# Reading a binder interface on a GrpB family protein

Near the end of this target's chain, on a strand, sits a phenylalanine whose ring offers a binder a broad, greasy surface. Around it are more strand residues and a loop rich in isoleucine, with a few charged side chains at the edges. The target is a GrpB family protein from *Peribacillus*, and the sequence used may be one domain of it.

Target sequence: MRKVEIVPYKKEWSKLFHEECQKLQEIFGHELINLYHIGSTAIPTIHAKPIIDILAVVKDVECVADFNKEMEEIGYDARWENGIAGRRFFRKGGDERTHHIHMFQKG

The binder is a 71-residue minibinder, and this is the design it starts from.

Starting design: NKREELERFIRSARERGLEVDVDERVYNEFVERGSPGVPAIAIRTSNPEAAELAERIEEEYVELAYRLVNQ

Folding the sequences together gives this model.
Amino acid sequence: MRKVEIVPYKKEWSKLFHEECQKLQEIFGHELINLYHIGSTAIPTIHAKPIIDILAVVKDVECVADFNKEMEEIGYDARWENGIAGRRFFRKGGDERTHHIHMFQKG
Amino acid sequence: NKREELERFIRSARERGLEVDVDERVYNEFVERGSPGVPAIAIRTSNPEAAELAERIEEEYVELAYRLVNQ
């Protein structure tokens, strides 16, 4: 049976989120409108799945693929929509995932 | 209606047997004041048979979170 891996909250998750936001801002520049820390690692009072989920709002989601090489250089795998229409999904760390990025167009 | 949509989502996930936690202070601010942010929500289960459901519901929350911040 599949076991859900959760761990006690780690203060470094907030730091890691902000560090990743800096990298995303450097890559996407003016394309990037807002970043949000979502998912369980954003909640200090609970045990969490140790993957940092980031919701990113961009100006034009069709331009995101122009940045795929830069994202790959910092360890991301570009997954395109990956099941949610209008999303661009990136995951970092392969089988030992550390970050998920969910990008959507500003409406 | 954003408040109602979020409340329905949380209630529905709990009715399906999932554990749903929120940052209580941020959630209350969102519900009371319509803050422009979105509460972080954790959807979990200790039941291995519900693990795929929990993952699907987490993905549904991603879509909801986008809608809540994008309006």

All structures and outcomes here are computed by a prediction model; no assay has measured any of them.

The phenylalanine is Phe104. In the starting design, Val62 and Tyr66 on the binder's third helix lean on it, and Tyr66 also hydrogen-bonds to the backbone of the target's Gln105. Further along that helix, Glu59 pairs with the target's Arg87, and Glu58 with its Lys49. The binder's loop and second strand, residues 38 to 44, run along the target's isoleucine-rich loop, where the side chain of Arg44 hydrogen-bonds to the backbone of His47.

Each mutant below is compared with the template, meaning the favored design so far.

## 1. P48E + A51R

What do two charged side chains do at the start of the binder's third helix? The mutant is predicted to be neutral, so the template stays as it is. Position 48 has no lasting contact with the target as proline or as glutamate. Ala51 only grazes the target's Arg2 and Val4, while Arg51 hydrogen-bonds to the backbone of Arg2 and rests against Lys3. The new contact may be worth little because it places a positive charge among other positive charges.

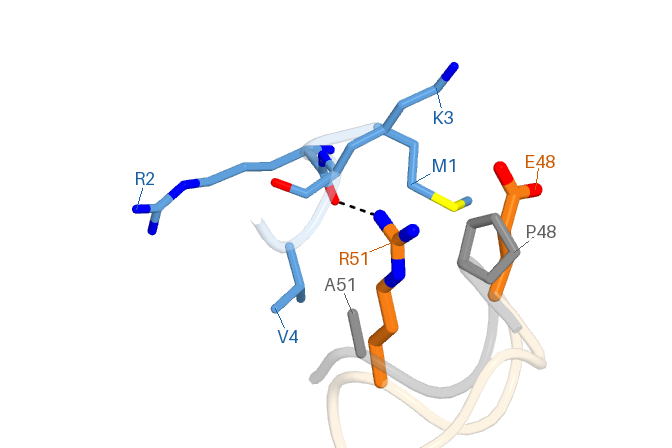
Close-up of P48E and A51R near target residues Met1, Arg2, Lys3 and Val4, with old side chains in gray, new ones in orange and the target in blue. Each close-up shows one of several predicted models, with close polar atoms joined by dashes; the discussion ignores those that don't recur across predictions.

## 2. E52K + E58A

Does the third helix need its glutamates at 52 and 58? Computed binding stays about level without them, and the template is again unchanged. Glu52 only brushes the target's Arg2, and Lys52 touches nothing for long. Glu58 forms a salt bridge with the target's Lys49, which Ala58 cannot replace. That charge pair seems to add little to the predicted binding.

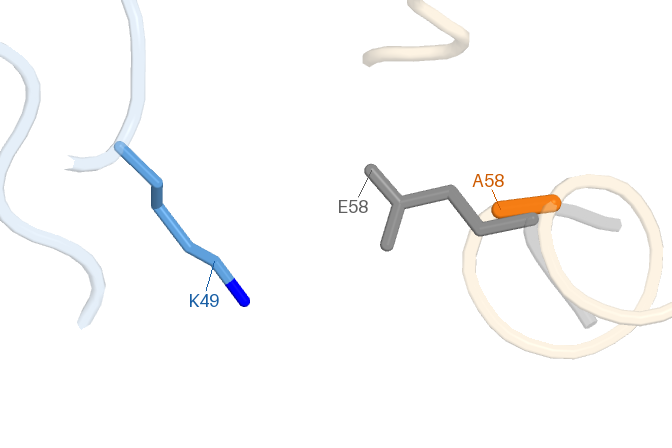
Close-up of E58A near target residue Lys49.

## 3. I41L + R44Q

What if the loop residue Ile41 becomes leucine while Arg44, on the second strand, becomes glutamine? This mutant is expected to be a stronger binder, by a plain margin, and both swaps go into the template. Leu41 gains a backbone-to-backbone hydrogen bond with the target's Ile38, where Ile41 only grazed Gly39, Ser40 and Ile43. Gln44 keeps the side-chain hydrogen bond to the backbone of His47. Nearby, the binder's Ala40 loses its contact with the target's Ala42. Glutamine may suit this spot because it is polar enough to hold the bond without bringing a charge, but the two swaps were not tested apart.

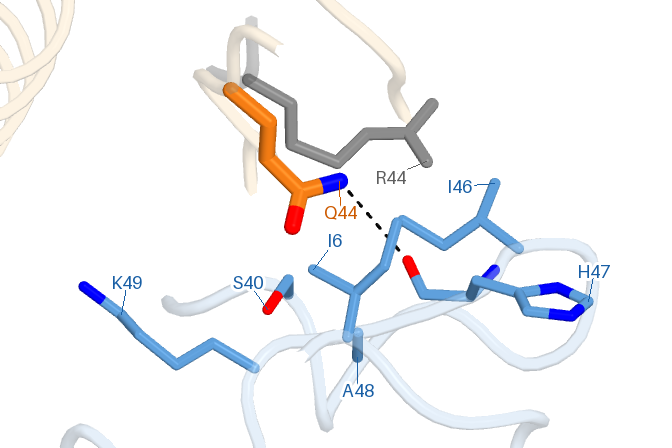
Close-up of R44Q near target residues Ser40, Ile46, His47 and Lys49.

## 4. D21S + Q44L

Can position 44 be greasy, with a smaller polar residue at 21 on the first strand? The mutant is a poorer predicted binder, so neither swap is kept. Ser21 still rests against the target's Ile46, as Asp21 did. Leu44 is the visible change: it loses the hydrogen bond to the backbone of His47 and merely skims Ile6 and His47. A likely reason is that leucine's side chain has no polar group with which to make that bond.

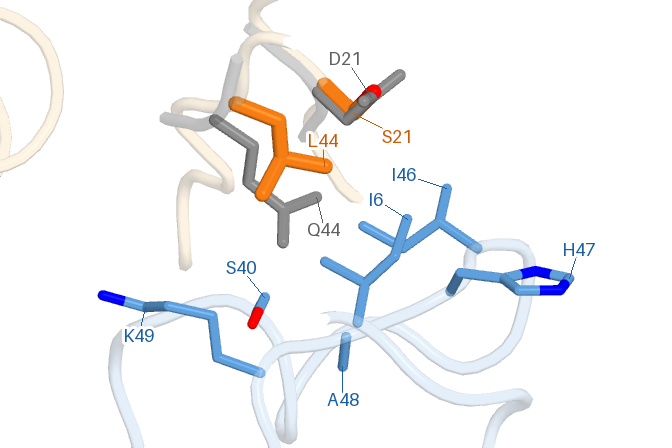
Close-up of D21S and Q44L near target residues Ile6, Ile46 and His47.

## 5. L41M + A54Y

How does the binder respond to methionine at 41 in the loop and tyrosine at 54 on the third helix? Computed binding goes down by a large amount, and the template stands. Tyr54 gains a hydrogen bond to the target's Lys49, and Val38, Tyr61 and Val62 also pick up contacts. Met41, however, loses the backbone bond to Ile38, Ala40 comes away from Ile38, and Glu59 loses its salt bridge with Arg87. The contacts don't show which swap is to blame, or why methionine should cost a bond made by the backbone.

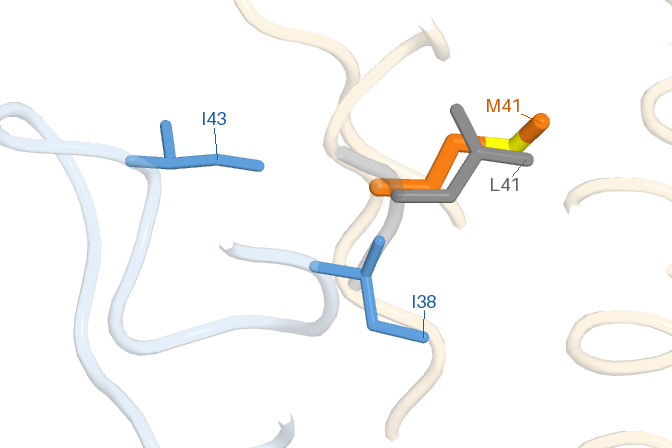
Close-up of L41M near target residues Ile38 and Ile43.

## 6. L41F + V62L + Y66L

What happens when Leu41 becomes phenylalanine and the two helix residues leaning on Phe104 both become leucine? The combination is predicted to be strongly deleterious and is dropped. Phe41 lacks the backbone bond to Ile38. Leu62 keeps its hold on the target's His102 but not on Phe104, while Leu66 still touches Phe104 but loses Gln105, including the hydrogen bond to its backbone. Glu59 also loses its salt bridge with Arg87. Leucine's lack of a polar group would explain the missing bond at 66, though not how much each swap costs.

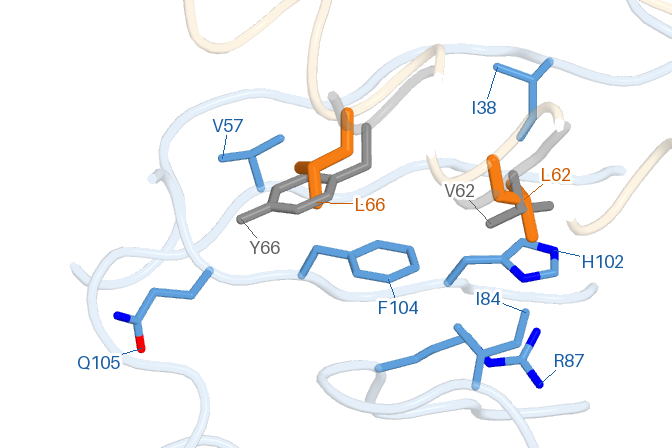
Close-up of V62L and Y66L near target residues His102, Phe104 and Gln105.

## 7. Q44E + E59R

Can the charges be rearranged, with glutamate at 44 on the strand and arginine at 59 on the helix? This mutant is expected to be a weaker binder, and the template carries on without it. Glu44 loses the hydrogen bond to the backbone of His47 and only grazes Ile46 and His47. Arg59 still rests against the target's Ile84, but the salt bridge with Arg87 is gone, as is Leu41's backbone bond to Ile38. At 59, the likely problem is two positive charges facing each other.

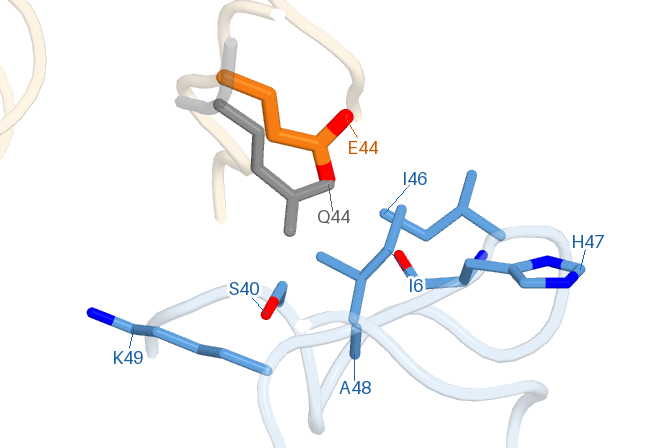
Close-up of Q44E near target residues Ile46, His47 and Lys49.

## 8. A51R + E55K + A65D

What do three new charges do along the third helix? Predicted binding falls a long way, and the template is kept. Arg51 finds no lasting partner this time. Lys55 gives up the contact and salt bridge that Glu55 makes with the target's Arg2, and Asp65 grazes Ile38 and Leu55. Tyr66 gains a contact with Leu55, but in the loop both Ala40 and Leu41 lose their hold on Ile38. Lysine at 55 probably suits Arg2 poorly, since both are positive.

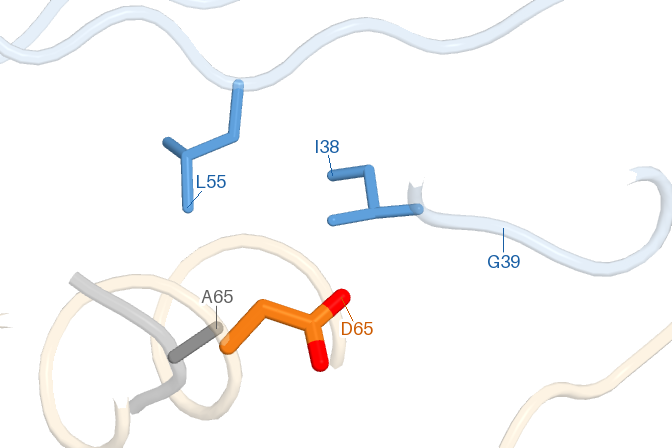
Close-up of A65D near target residues Ile38, Gly39 and Leu55.

## 9. N28Q + E58F + Y61F

Can the third helix use two phenylalanines, at 58 and 61, alongside a glutamine at 28 on the second helix? The mutant is a better predicted binder by a plain margin, and all three swaps join the template. Phe58 gives up the salt bridge with Lys49 but settles against the target's Ile38, Gly39 and Asp53. Phe61 also reaches Ile38, where Tyr61 had no lasting contact. Position 28 touches nothing before or after. Greasy aromatic rings probably suit Ile38, although the gain belongs to the set as a whole.

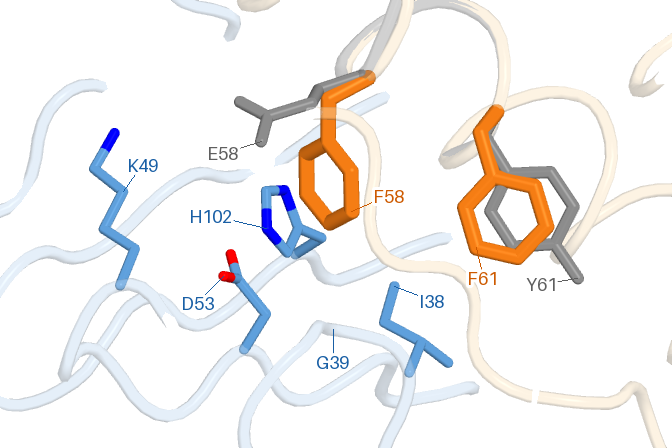
Close-up of E58F and Y61F near target residues Ile38, Gly39, Lys49 and Asp53.

## 10. L41F + A42K

What if phenylalanine returns at 41, this time with lysine next door at 42 on the second strand? The pair is predicted to be highly deleterious, so the template does not change. Lys42 looks busy: it touches Ser40, Ile46 and His47 and hydrogen-bonds to the backbone of His47, whereas Ala42 only met Ser40. Yet Phe41 loses the backbone bond to Ile38, Phe58 leaves Ile38, and Gln44 drops a bond to the backbone of Lys49. Lysine's bulk may disturb its neighbors more than its own contacts repay.

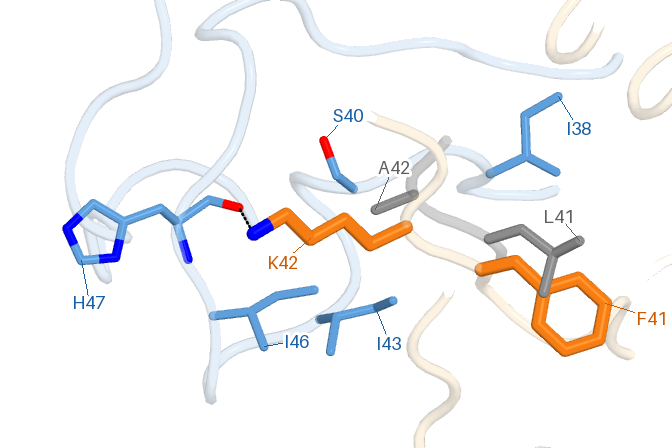
Close-up of L41F and A42K near target residues Ile38, Ser40, Ile46 and His47.

## 11. D23G + L41F + F58P

How does the interface take glycine at 23, phenylalanine at 41 and proline at 58 together? It is expected to be a far weaker binder, and none of the three is kept. The model cannot place this mutant reliably, so its new contacts can't be read. In the template, Asp23 skims Ile43 and Pro44, Leu41 holds the backbone of Ile38, and Phe58 covers Ile38, Gly39 and Asp53. Losing the ring at 58 may be part of the cost, but the swaps can't be separated.

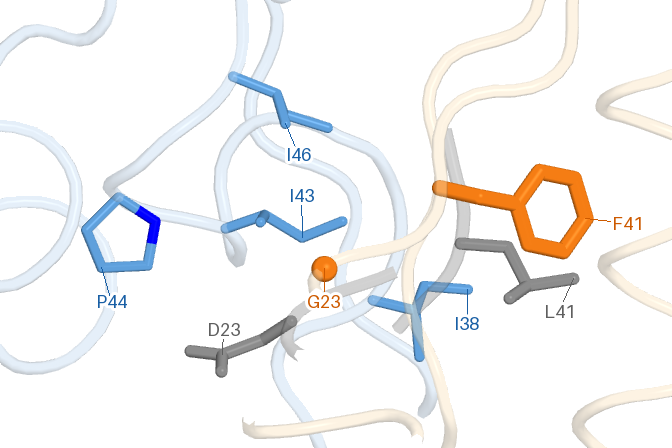
Close-up of D23G and L41F near target residues Ile38, Ile43 and Pro44.

## 12. V22I + L41Y + N70W

Would a large aromatic help at 70, near the end of the third helix, with isoleucine at 22 and tyrosine at 41? Computed binding drops heavily, and the template remains. Trp70 makes many contacts, among them Ile33, Tyr36, Val57 and Lys106, whereas Asn70 touches Lys106 and Gly107 and hydrogen-bonds to the backbone of Gly107. Tyr41 shifts its backbone bond from Ile38 to Gly39, and Ile22 grazes Ile43 just as Val22 did. Meanwhile Ala40 and Phe61 leave Ile38, and Glu59 leaves Ile84. Tryptophan's size may be pushing the rest of the interface out of place.

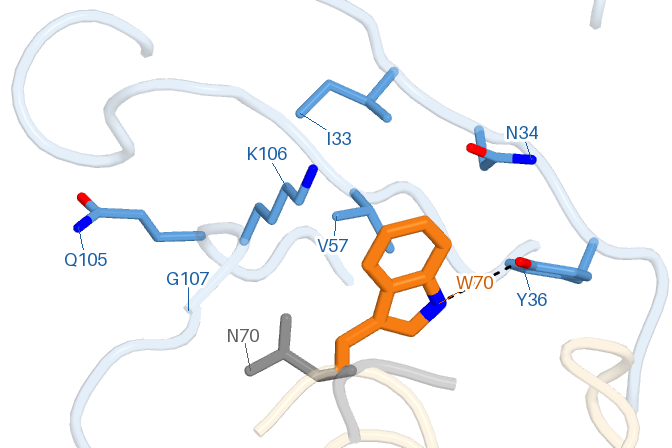
Close-up of N70W near target residues Tyr36, Val57, Lys106 and Gly107.

## 13. Q44M + A65I

Does position 44 accept a long, greasy methionine, with isoleucine at 65 on the helix? The mutant is predicted to be a much poorer binder and is set aside. In the template, Gln44 hydrogen-bonds to the backbones of His47 and Lys49. Met44 loses both bonds and rests against Ile6 instead. Ile65 only grazes Leu55, as Ala65 did, while Phe61 loses Ile38 and Val69 loses Tyr36. Methionine's inability to replace glutamine's polar bonds is a plausible part of the loss.

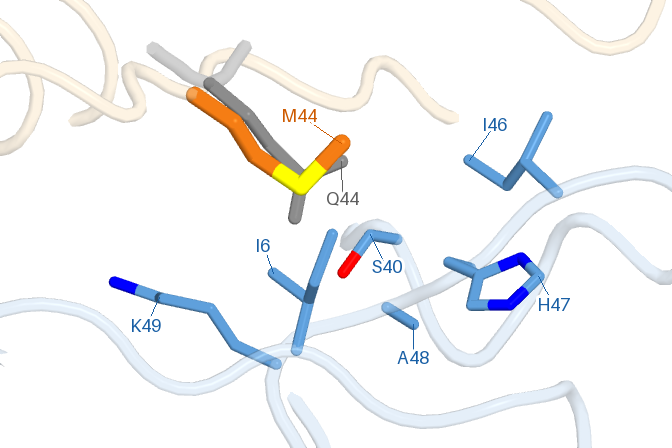
Close-up of Q44M near target residues Ile6, His47 and Lys49.

## 14. F58L + F61L

Are the rings at 58 and 61 needed, or will any greasy side chain do? With leucine at both, the mutant is expected to bind far more weakly, and the phenylalanines stay. The model gives no dependable placement, so the leucines' contacts are unknown. What is at stake is Phe58's contact with Ile38, Gly39 and Asp53, and Phe61's with Ile38. Since leucine is greasy too, the ring's size or aromatic character seems to matter, though the test doesn't say at which position.

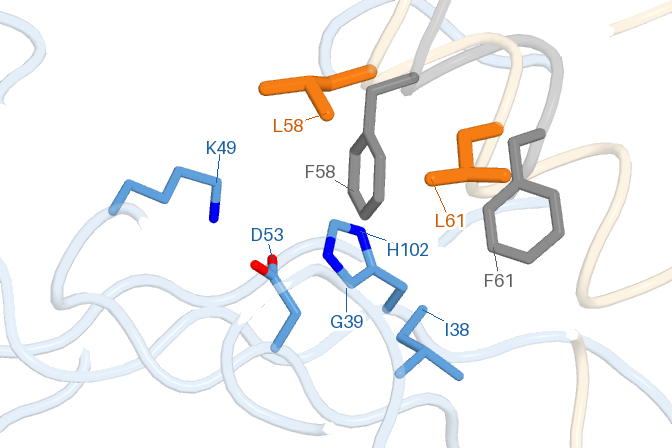
Close-up of F58L and F61L near target residues Ile38, Gly39 and Asp53.

## 15. A42I + E55L + E63D

What follows from isoleucine at 42, leucine at 55 and a shorter acid at 63? Predicted binding is much poorer, and the template holds. The whole binder shifts on the target. Ile42 now meets Tyr9 instead of Ser40, Leu55 rests against Ile43 where Glu55 grazed Lys49, and Asp63 no longer reaches Ile84. Asp21 also leaves Ile46, and Gln44 loses its bonds to the backbones of His47 and Lys49. Isoleucine may simply be too large for the place alanine fills beside Ser40.

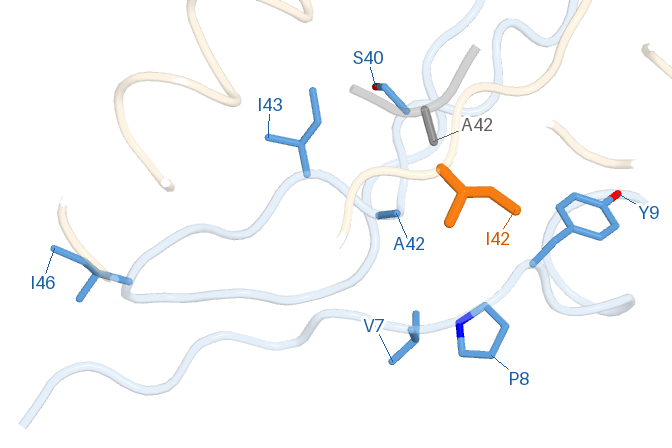
Close-up of A42I near target residues Tyr9, Ser40 and Ile46.

## 16. V62Y + Y66W

Can the helix press larger aromatics onto Phe104, with tyrosine at 62 and tryptophan at 66? This is predicted to be severely deleterious, and the template is unchanged. No reliable placement comes out of the model. In the template, Val62 sits against His102 and Phe104, and Tyr66 covers Phe104 and Gln105 while bonding to the backbone of Gln105. The added bulk may be more than this surface can take.

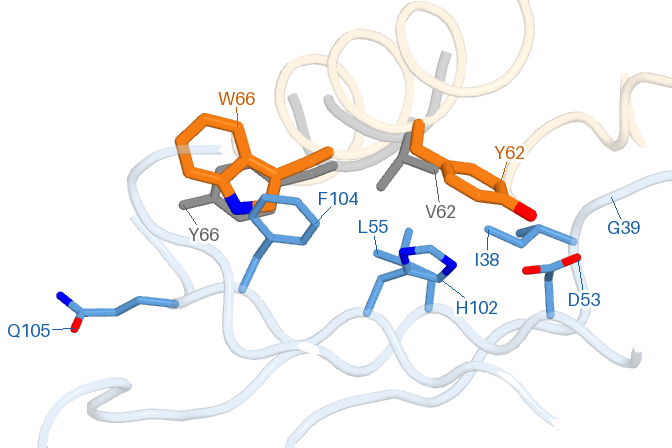
Close-up of V62Y and Y66W near target residues His102, Phe104 and Gln105.

## 17. L41K + E63F + V69A

What do lysine at 41, phenylalanine at 63 and alanine at 69 do together? The mutant is expected to be a far weaker binder, and all three swaps are left behind. Its placement is too uncertain to read. The template contacts at risk are Leu41's backbone bond to Ile38, Glu63's contact with Ile84 and Val69's with Tyr36. Alanine is smaller than valine and would probably cover Tyr36 less well, but nothing here isolates that effect.

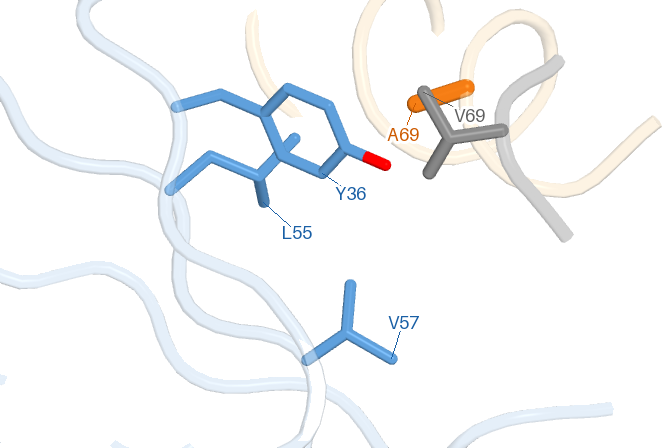
Close-up of V69A near target residues Tyr36, Leu55 and Val57.

## 18. D21L + Y66D

What if Asp21 turns greasy while Tyr66, one of the residues on Phe104, becomes a small acid? Computed binding goes up plainly, and both swaps enter the template. Leu21 rests against Ile46, as Asp21 did. Asp66 still touches Phe104 but gives up Gln105 and the hydrogen bond to its backbone. Elsewhere, Asp23 reaches Pro44, Ala40 reaches Ile43 and Val62 reaches Ile84, while Phe58 loses Ile38 and Gln44 loses the backbone of Lys49. Leucine is a natural match for Ile46, but the contacts don't explain why aspartate is tolerated at 66.

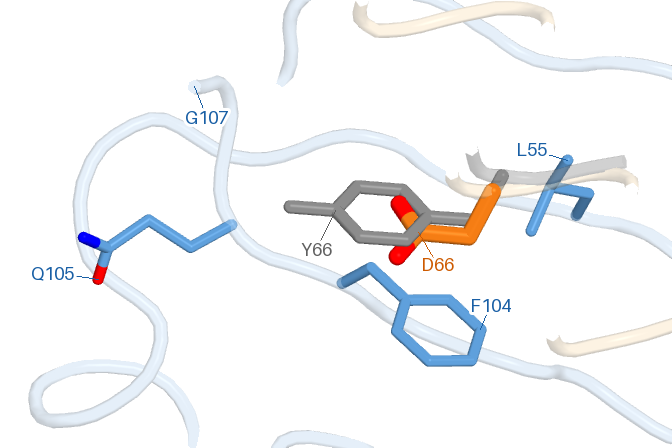
Close-up of Y66D near target residues Phe104, Gln105 and Gly107.

## 19. Q44V + E52P

Does a small, greasy valine work at 44, with proline at 52 on the third helix? The mutant is predicted to be a much weaker binder, so the template stays put. Val44 loses the hydrogen bond to the backbone of His47 and only skims Ile6. Pro52 gains a contact with Met1, where Glu52 had none, and Asp23 leaves Pro44. Valine has no polar group to hold His47's backbone, which may explain part of the drop.

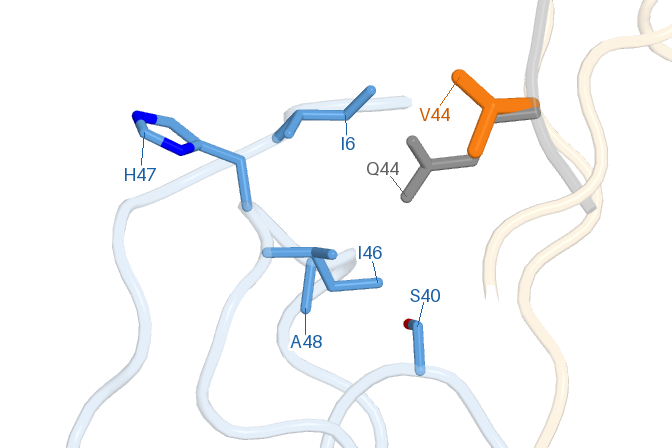
Close-up of Q44V near target residues Ile6, Ser40 and His47.

## The design that remains

The overall best is the template from mutant 18. It differs from the starting design by D21L + N28Q + I41L + R44Q + E58F + Y61F + Y66D and is predicted to be a far stronger binder.

Final design: NKREELERFIRSARERGLEVLVDERVYQEFVERGSPGVPALAIQTSNPEAAELAERIFEEFVELADRLVNQ

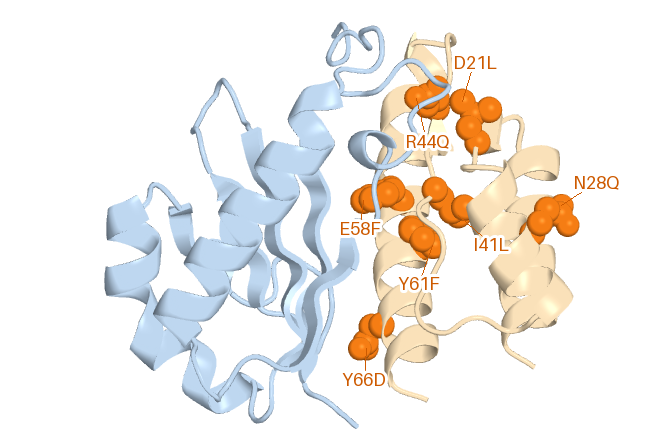
The whole final complex, with the target in pale blue, the binder in pale orange and the side chains that differ from the start as orange spheres.

## What this target wants from a binder

The predictions favor a binder that meets the isoleucine-rich loop with greasy residues and a few well-kept hydrogen bonds. On the helix, phenylalanine at 58 and 61 is favored over leucine at both. In the final model, Phe58 lies on Gly39 and Asp53, and Phe61 on Ile38. Leucine at 21 sits against Ile46.

Position 44 wants a polar, uncharged side chain. Glutamine holds the backbone of His47, while leucine, glutamate, methionine and valine all lose that bond and all appear in weaker mutants. Position 41 favors leucine, whose backbone bonds to Ile38. Methionine, phenylalanine, tyrosine and lysine there all belong to much weaker mutants, though never alone. Alanine at 42 looks best kept small, with the same caution.

Around Phe104, the predictions favor modest side chains: valine at 62 and, less intuitively, aspartate at 66. At the edges, Glu59 pairs with Arg87, Glu63 rests on Ile84, Val69 covers Tyr36 and Leu55, and Asn70 hydrogen-bonds to the backbones of Gln105 and Gly107. Changes at these four positions came only within weaker groups, so their separate worth is unsettled.

What to avoid is bulk where the fit is already close, positive charge facing Arg2 or Arg87, and greasy side chains where a backbone needs a polar partner. Extra contacts are no guarantee either: Lys42 and Trp70 both gained them in mutants predicted to bind far more weakly.